The target was the bacterial large ribosomal subunit protein bL21.

Target sequence: MYAVIFCGGKQHKVSEGDVLSVELLDAEAGSTIELDKVLLLSDGTNIKVGAPYVEGAKVTAEVLGVHGGEKIKIVKFRRRKHHQKVTGHRQWYTDLKITGIAG

Starting minibinder sequence: GPPPPEELSPAEEEELLRLIISALRALLELYRETGNRALVIRGFRELRRKVRERLPERVARRAERIIDPMIEAVRRSG

Computed backbone of the complex, before any changes:
């Protein structure tokens, strides 16, 4: 059984027991969340496909924590600028463990 | 948001089409991983049916132009 979900502007292919990193969510470590933006799911014999989401489908995940990725360079320009501004920025991610797929 | 007989903004239409394309890519990956042509064709046909029945005609027509060649390509794959 697996599903493809849409989370953080990206699709993720997931099966029960998988760990994945998604764009930072407002959720605490140890909590459980439900992801209902399911694009498709399959048990190998049957398939359900959404247009865009499969109604009634959900993916249950435990929040493991957050981590920072590698710093990225952010370049800002302004009208009538005298100097470009460059700042270091760390992209943050939420780590999830998939505990269930229903639908 | 609510079901699609309501008017969608151009940005919402593009996002909806992007999500449909994401589902198509997932179906192709399923085919690559399993080799289960019949299952994947059922998935493409289900998507095509839902697109016709549930989405604004502009989005549905754009999606069908992508879905139909993919169905044929999978049917002809050996």

All structures and binding effects described here are computed predictions, and none was measured in an experiment.

## Design 1: Leu47 to valine

The first mutation put valine in place of Leu47, a residue of the binder's second helix that lay against target Val49 and Ala51. Adding it was predicted to weaken binding, so the starting binder remained the parent sequence, the one on which the next design was built.

Valine kept Val49 but lost Ala51, while binder Glu46 settled against Val49. The shorter side chain probably covered too little of this nonpolar patch.

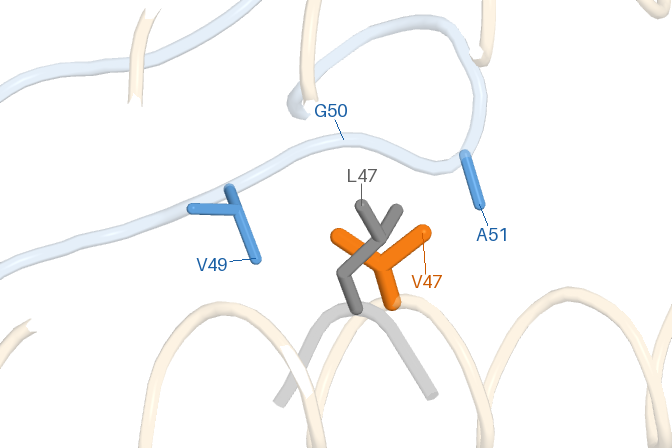
Valine (orange) in place of binder Leu47 (gray), with target Val49, Gly50 and Ala51 in blue. These views use one predicted model apiece and draw its polar contacts as dashes; the text counts only contacts that most of the models share.

## Design 2: Glu46 to aspartate

Aspartate went in place of Glu46, also in the second helix, where glutamate only grazed target Val49. Taken alone, this variant was expected to bind less tightly than the parent sequence.

Asp46 formed a hydrogen bond to the Val49 backbone, and binder Leu39 gained contact with target Thr45. These added contacts did not explain the loss.

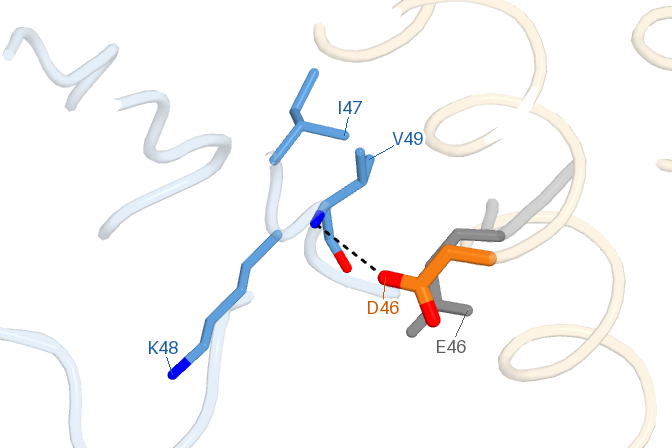
Aspartate in place of binder Glu46, beside target Ile47, Lys48 and Val49.

## Design 3: Glu33 to isoleucine

In the binder's first helix, isoleucine went in place of Glu33, which formed a salt bridge with target Lys13. With this mutation applied, the modelled interaction weakened.

Isoleucine merely brushed Lys13, and binder Leu19 lost its packing against target Tyr53. A hydrocarbon cannot pair with lysine's positive charge, so the missing salt bridge was the likely cost.

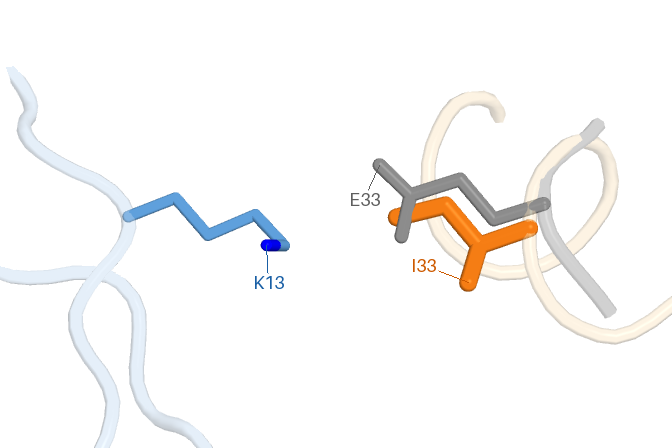
Isoleucine in place of binder Glu33, with target Lys13.

## Design 4: Leu55 to phenylalanine

This design carried phenylalanine in place of Leu55, a binder loop residue in faint contact with target Ala51. Compared with the parent sequence, the predicted outcome was a loss.

The ring rested against Ala51, but binder Leu27 no longer packed against target Val49. Making room for a bulkier group in the loop may have disturbed the fit elsewhere.

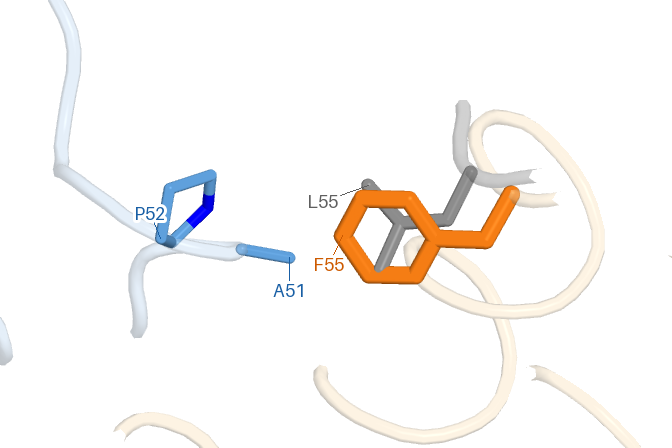
Phenylalanine in place of binder Leu55, near target Ala51 and Pro52.

## Design 5: Leu19 to arginine

Arginine went in place of Leu19, which projected from the first helix into a cluster of target Phe6, Leu39, Pro52 and Tyr53. Predicted affinity fell sharply.

The binder could not be placed on the target with confidence, so no new contacts could be assigned. Burying a charge among largely nonpolar side chains strips away its water without supplying a partner, which probably made arginine a poor fit.

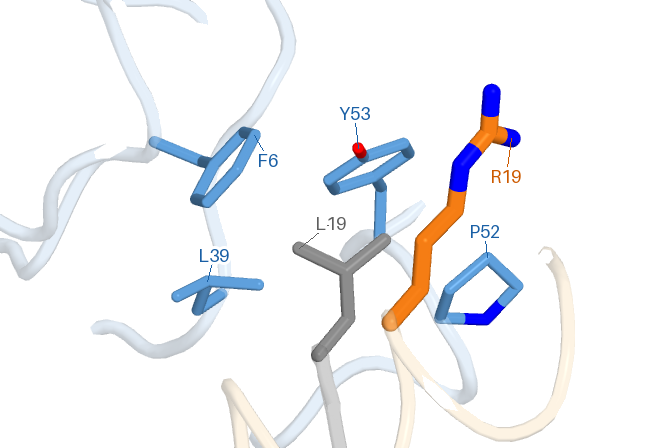
Arginine in place of binder Leu19, with target Phe6, Leu39, Pro52 and Tyr53.

## Design 6: Lys50 to arginine

The second helix received arginine in place of Lys50, which made a hydrogen bond to the backbone of target Val49. Computed affinity was diminished relative to the parent sequence.

Arginine preserved both that bond and the positive charge, and the contacts offered no explanation for the decline.

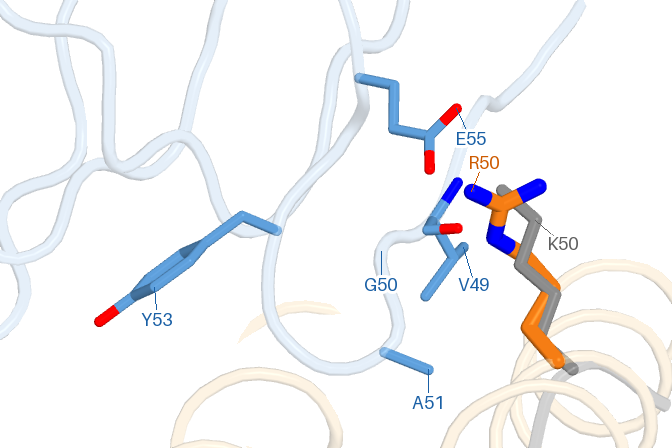
Arginine in place of binder Lys50, with target Val49, Gly50, Ala51, Tyr53 and Glu55.

## Design 7: Leu30 to isoleucine

Isoleucine went in place of Leu30, a first-helix residue that leaned on target Tyr2. Adding this mutation was predicted to tighten binding, and the design became the new parent sequence.

Ile30 kept Tyr2 and also reached target Leu40, which binder Ala26 no longer packed against. Binder Glu46 gained a hydrogen bond to the backbone of target Val49. Isoleucine is the same size as leucine but branches closer to the main chain, so the benefit probably came from shape.

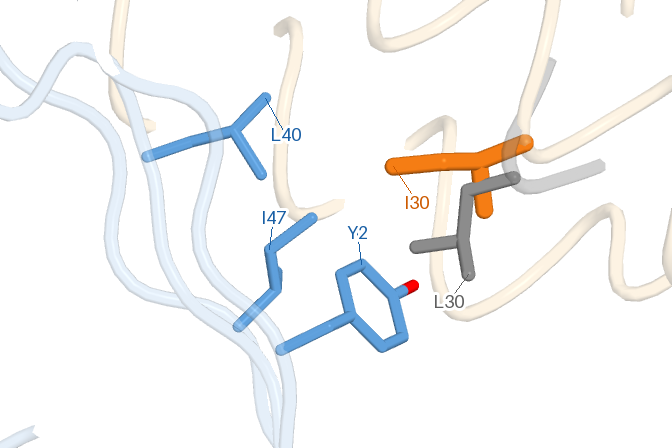
Isoleucine in place of binder Leu30, with target Tyr2, Leu40 and Ile47.

## Design 8: Glu46 to aspartate, with Ile30

Aspartate in place of Glu46 was tried on the new parent sequence, where the glutamate lay along target Lys48 and hydrogen-bonded to the Val49 backbone. This variant was expected to hold the target less tightly than its parent.

Asp46 only skimmed target Ile47, Lys48 and Val49, although binder Leu27 gained packing against Ile47. Being one carbon shorter may have cost it reach. That was at best a partial explanation, since aspartate had made the backbone bond in design 2 and still fared worse.

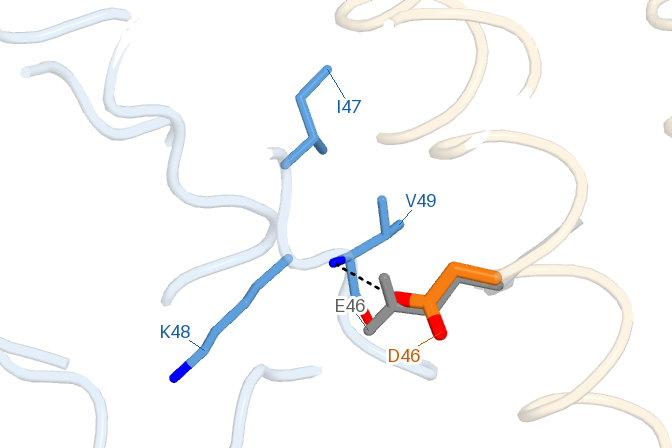
Aspartate in place of binder Glu46, with target Ile47, Lys48 and Val49.

## Design 9: Ala23 to threonine

Threonine went in place of Ala23, a first-helix residue in light contact with target Gln11, Leu39 and Leu40. With this mutation applied, predicted binding strengthened, and Thr23 joined Ile30 in the parent sequence.

Threonine's contacts stayed light but extended to target Val49 and Pro52. Binder Ser22 now packed against target Phe6, and binder Glu46 against Val49. The slightly larger side chain may have filled spare room and helped other residues settle.

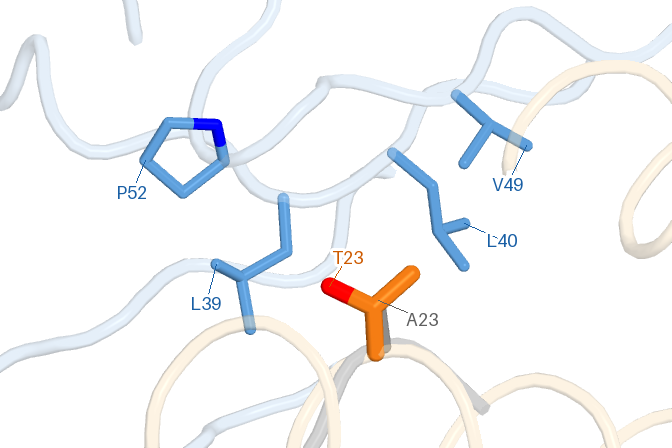
Threonine in place of binder Ala23, with target Leu39, Leu40, Val49 and Pro52.

## Design 10: Ala73 to glutamate

The third helix received glutamate in place of Ala73, which had no lasting contact with the target. Against the parent sequence, the predicted outcome was essentially a tie, and the mutation was not kept.

Glutamate made no stable contact either, so its charge presumably lay too far from the interface to matter.

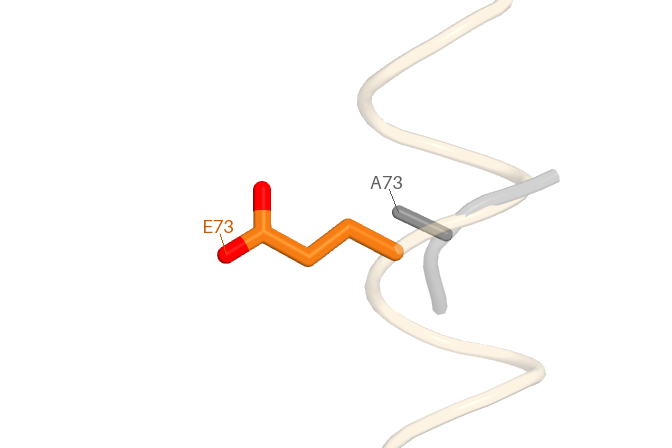
Glutamate in place of binder Ala73, with no target residue near enough to show.

## Design 11: Arg25 to histidine

Histidine went in place of Arg25, a first-helix residue that just reached target Gln11. Predicted affinity stayed about level, and the parent sequence was retained.

Histidine touched Gln11 equally lightly, suggesting that arginine's length and charge contributed little here.

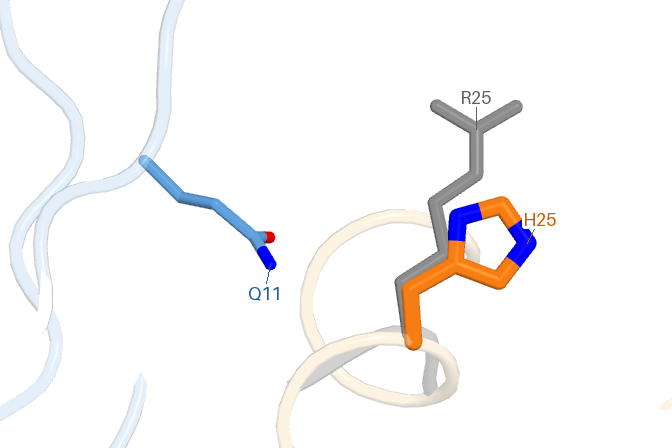
Histidine in place of binder Arg25, beside target Gln11.

## Design 12: Ile30 to phenylalanine

This design put phenylalanine in place of Ile30, which sat against target Tyr2 and Leu40. Computed affinity was greatly diminished compared with the parent sequence.

The ring kept Tyr2 but traded Leu40 for target Ser42 and Ile47. Binder Leu27 and Leu39 gained contacts with target Val49 and Thr45, respectively. However, binder Arg42 and Glu46 lost their hydrogen bonds to the target backbone, and binder Leu47 came off Val49. The ring was probably too bulky to fit without unsettling the second helix.

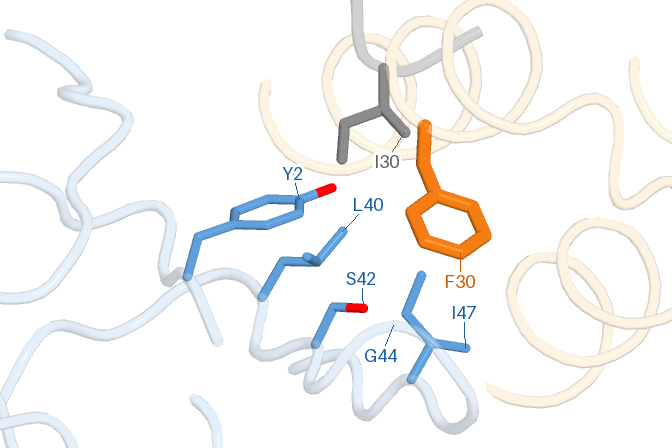
Phenylalanine in place of binder Ile30, with target Tyr2, Leu40, Ser42, Gly44 and Ile47.

## Design 13: Gly43 to alanine

Alanine went in place of Gly43, where the second helix passed lightly over target Ile47 and Val49. Adding the methyl group was predicted to make little difference to binding, and it was not carried forward.

Ala43 packed against target Ile47, as did binder Leu27 and Ile30, and Leu27 also reached Val49. Meanwhile, binder Glu46 lost its backbone hydrogen bond and binder Leu47 lost target Ala51. The gains and losses may have cancelled.

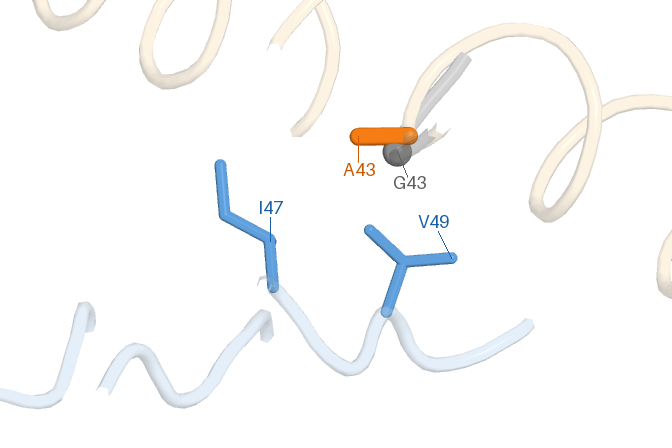
Alanine in place of binder Gly43, with target Ile47 and Val49.

## Design 14: Arg25 to glutamate

Glutamate in place of Arg25 reversed the charge of a binder side chain that grazed target Gln11. On its own, this variant was expected to bind about as tightly as the parent sequence, which stayed unchanged.

The faint contact with Gln11 persisted. Together with the histidine result, this suggested a peripheral position with little preference for charge.

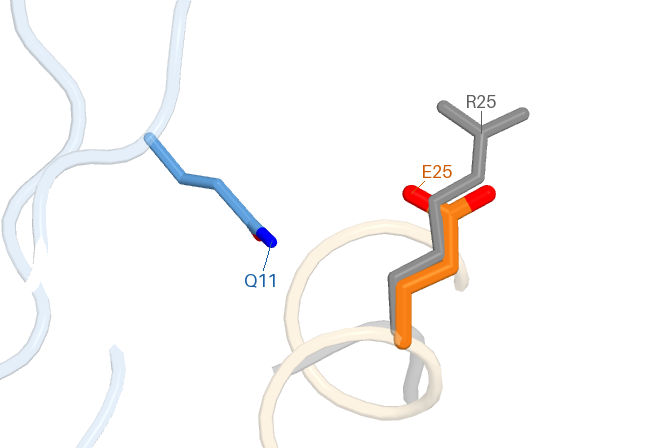
Glutamate in place of binder Arg25, beside target Gln11.

## Design 15: Ile30 to valine

Valine went in place of Ile30, trimming a carbon from the side chain that met target Tyr2 and Leu40. With this mutation applied, modelled binding weakened.

Valine held Tyr2 but not Leu40, and binder Glu46 lost its hydrogen bond to target Val49. Branching near the main chain was apparently not enough without isoleucine's length. Leucine, phenylalanine and valine all lacked the Leu40 packing, and all fared worse than isoleucine.

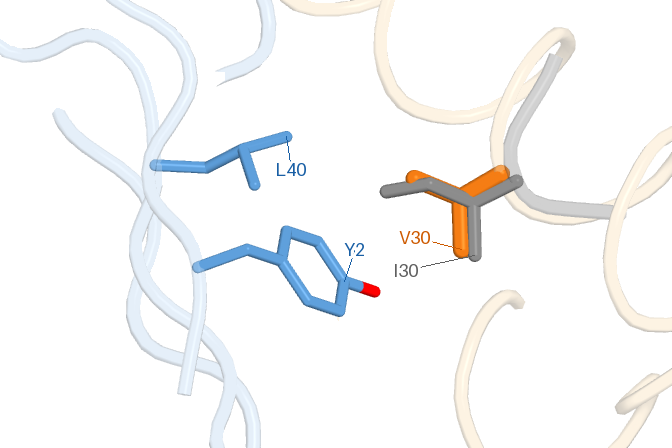
Valine in place of binder Ile30, with target Tyr2 and Leu40.

## Design 16: Lys50 to isoleucine

Isoleucine went in place of Lys50, the second-helix residue that donated a hydrogen bond to the backbone of target Val49. Relative to the parent sequence, the predicted outcome was a loss.

Isoleucine lay against target Val49 and Ala51, but its side chain could not form that bond. Binder Glu46 also lost its bond to Val49, and binder Leu47 its packing there. The new nonpolar contact seemingly failed to compensate, though the arginine result suggested that the bond was not lysine's only advantage.

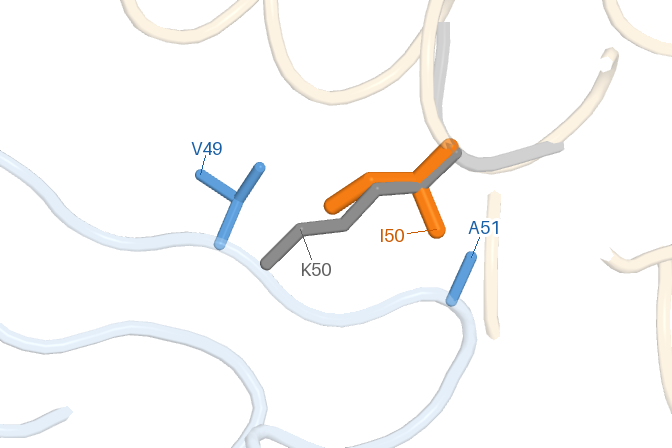
Isoleucine in place of binder Lys50, with target Val49 and Ala51.

## Design 17: Leu27 to arginine

The first helix received arginine in place of Leu27, which rested on target Leu40. Predicted affinity dropped steeply.

The binder adopted a different placement, with Arg27 only brushing target Val66. As at binder position 19, a long, charged side chain probably could not be accommodated against a nonpolar surface.

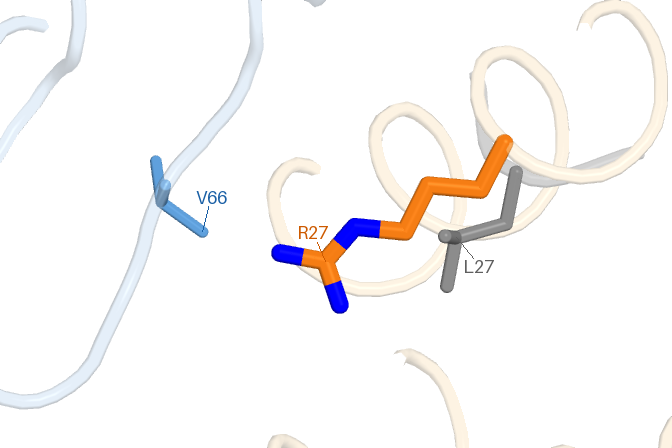
Arginine in place of binder Leu27, with the parent binder laid onto the new placement and target Val66 shown.

## What the target wanted from a binder

The best binder was design 9, carrying isoleucine in place of Leu30 and threonine in place of Ala23. It was predicted to be far better than the starting binder, and its interface was modelled with confidence.

Final sequence: GPPPPEELSPAEEEELLRLIISTLRALLEIYRETGNRALVIRGFRELRRKVRERLPERVARRAERIIDPMIEAVRRSG

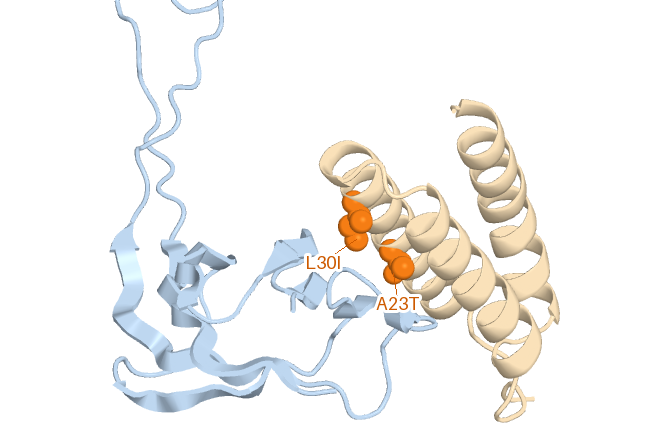
The final complex, with the target pale blue, the binder pale orange and the mutated side chains Thr23 and Ile30 as orange spheres.

The predictions favored a nonpolar face built from the binder's first two helices. On the first, Leu16 and Leu19 covered target Pro52, with Leu19 also meeting Phe6 and Tyr53. Binder Ser22 and Ala26 lay against target Phe6 and Val4, and binder Leu27 against target Leu40. Position 30 did best with isoleucine spanning target Tyr2 and Leu40, and position 23 preferred threonine to alanine. On the second helix, binder Leu39 met target Asn46 and Ile47, while binder Leu47 reached both target Val49 and Ala51.

Around this face, the predictions favored keeping the polar partners: binder Glu33 for target Lys13, and binder Glu46 and Lys50 for the backbone of target Val49. Binder Arg42 bonded to the backbone of target Thr45 but, like positions 16, 22, 26 and 39, was never varied. Binder positions 25, 43 and 73 tolerated the mutations tried.

The predictions argued most strongly against arginine at binder positions 19 and 27 and phenylalanine at 30. They also disfavored shorter side chains at 30, 46 and 47, isoleucine at 33 or 50, arginine at 50 and phenylalanine at 55, even where the mutation brought a new contact.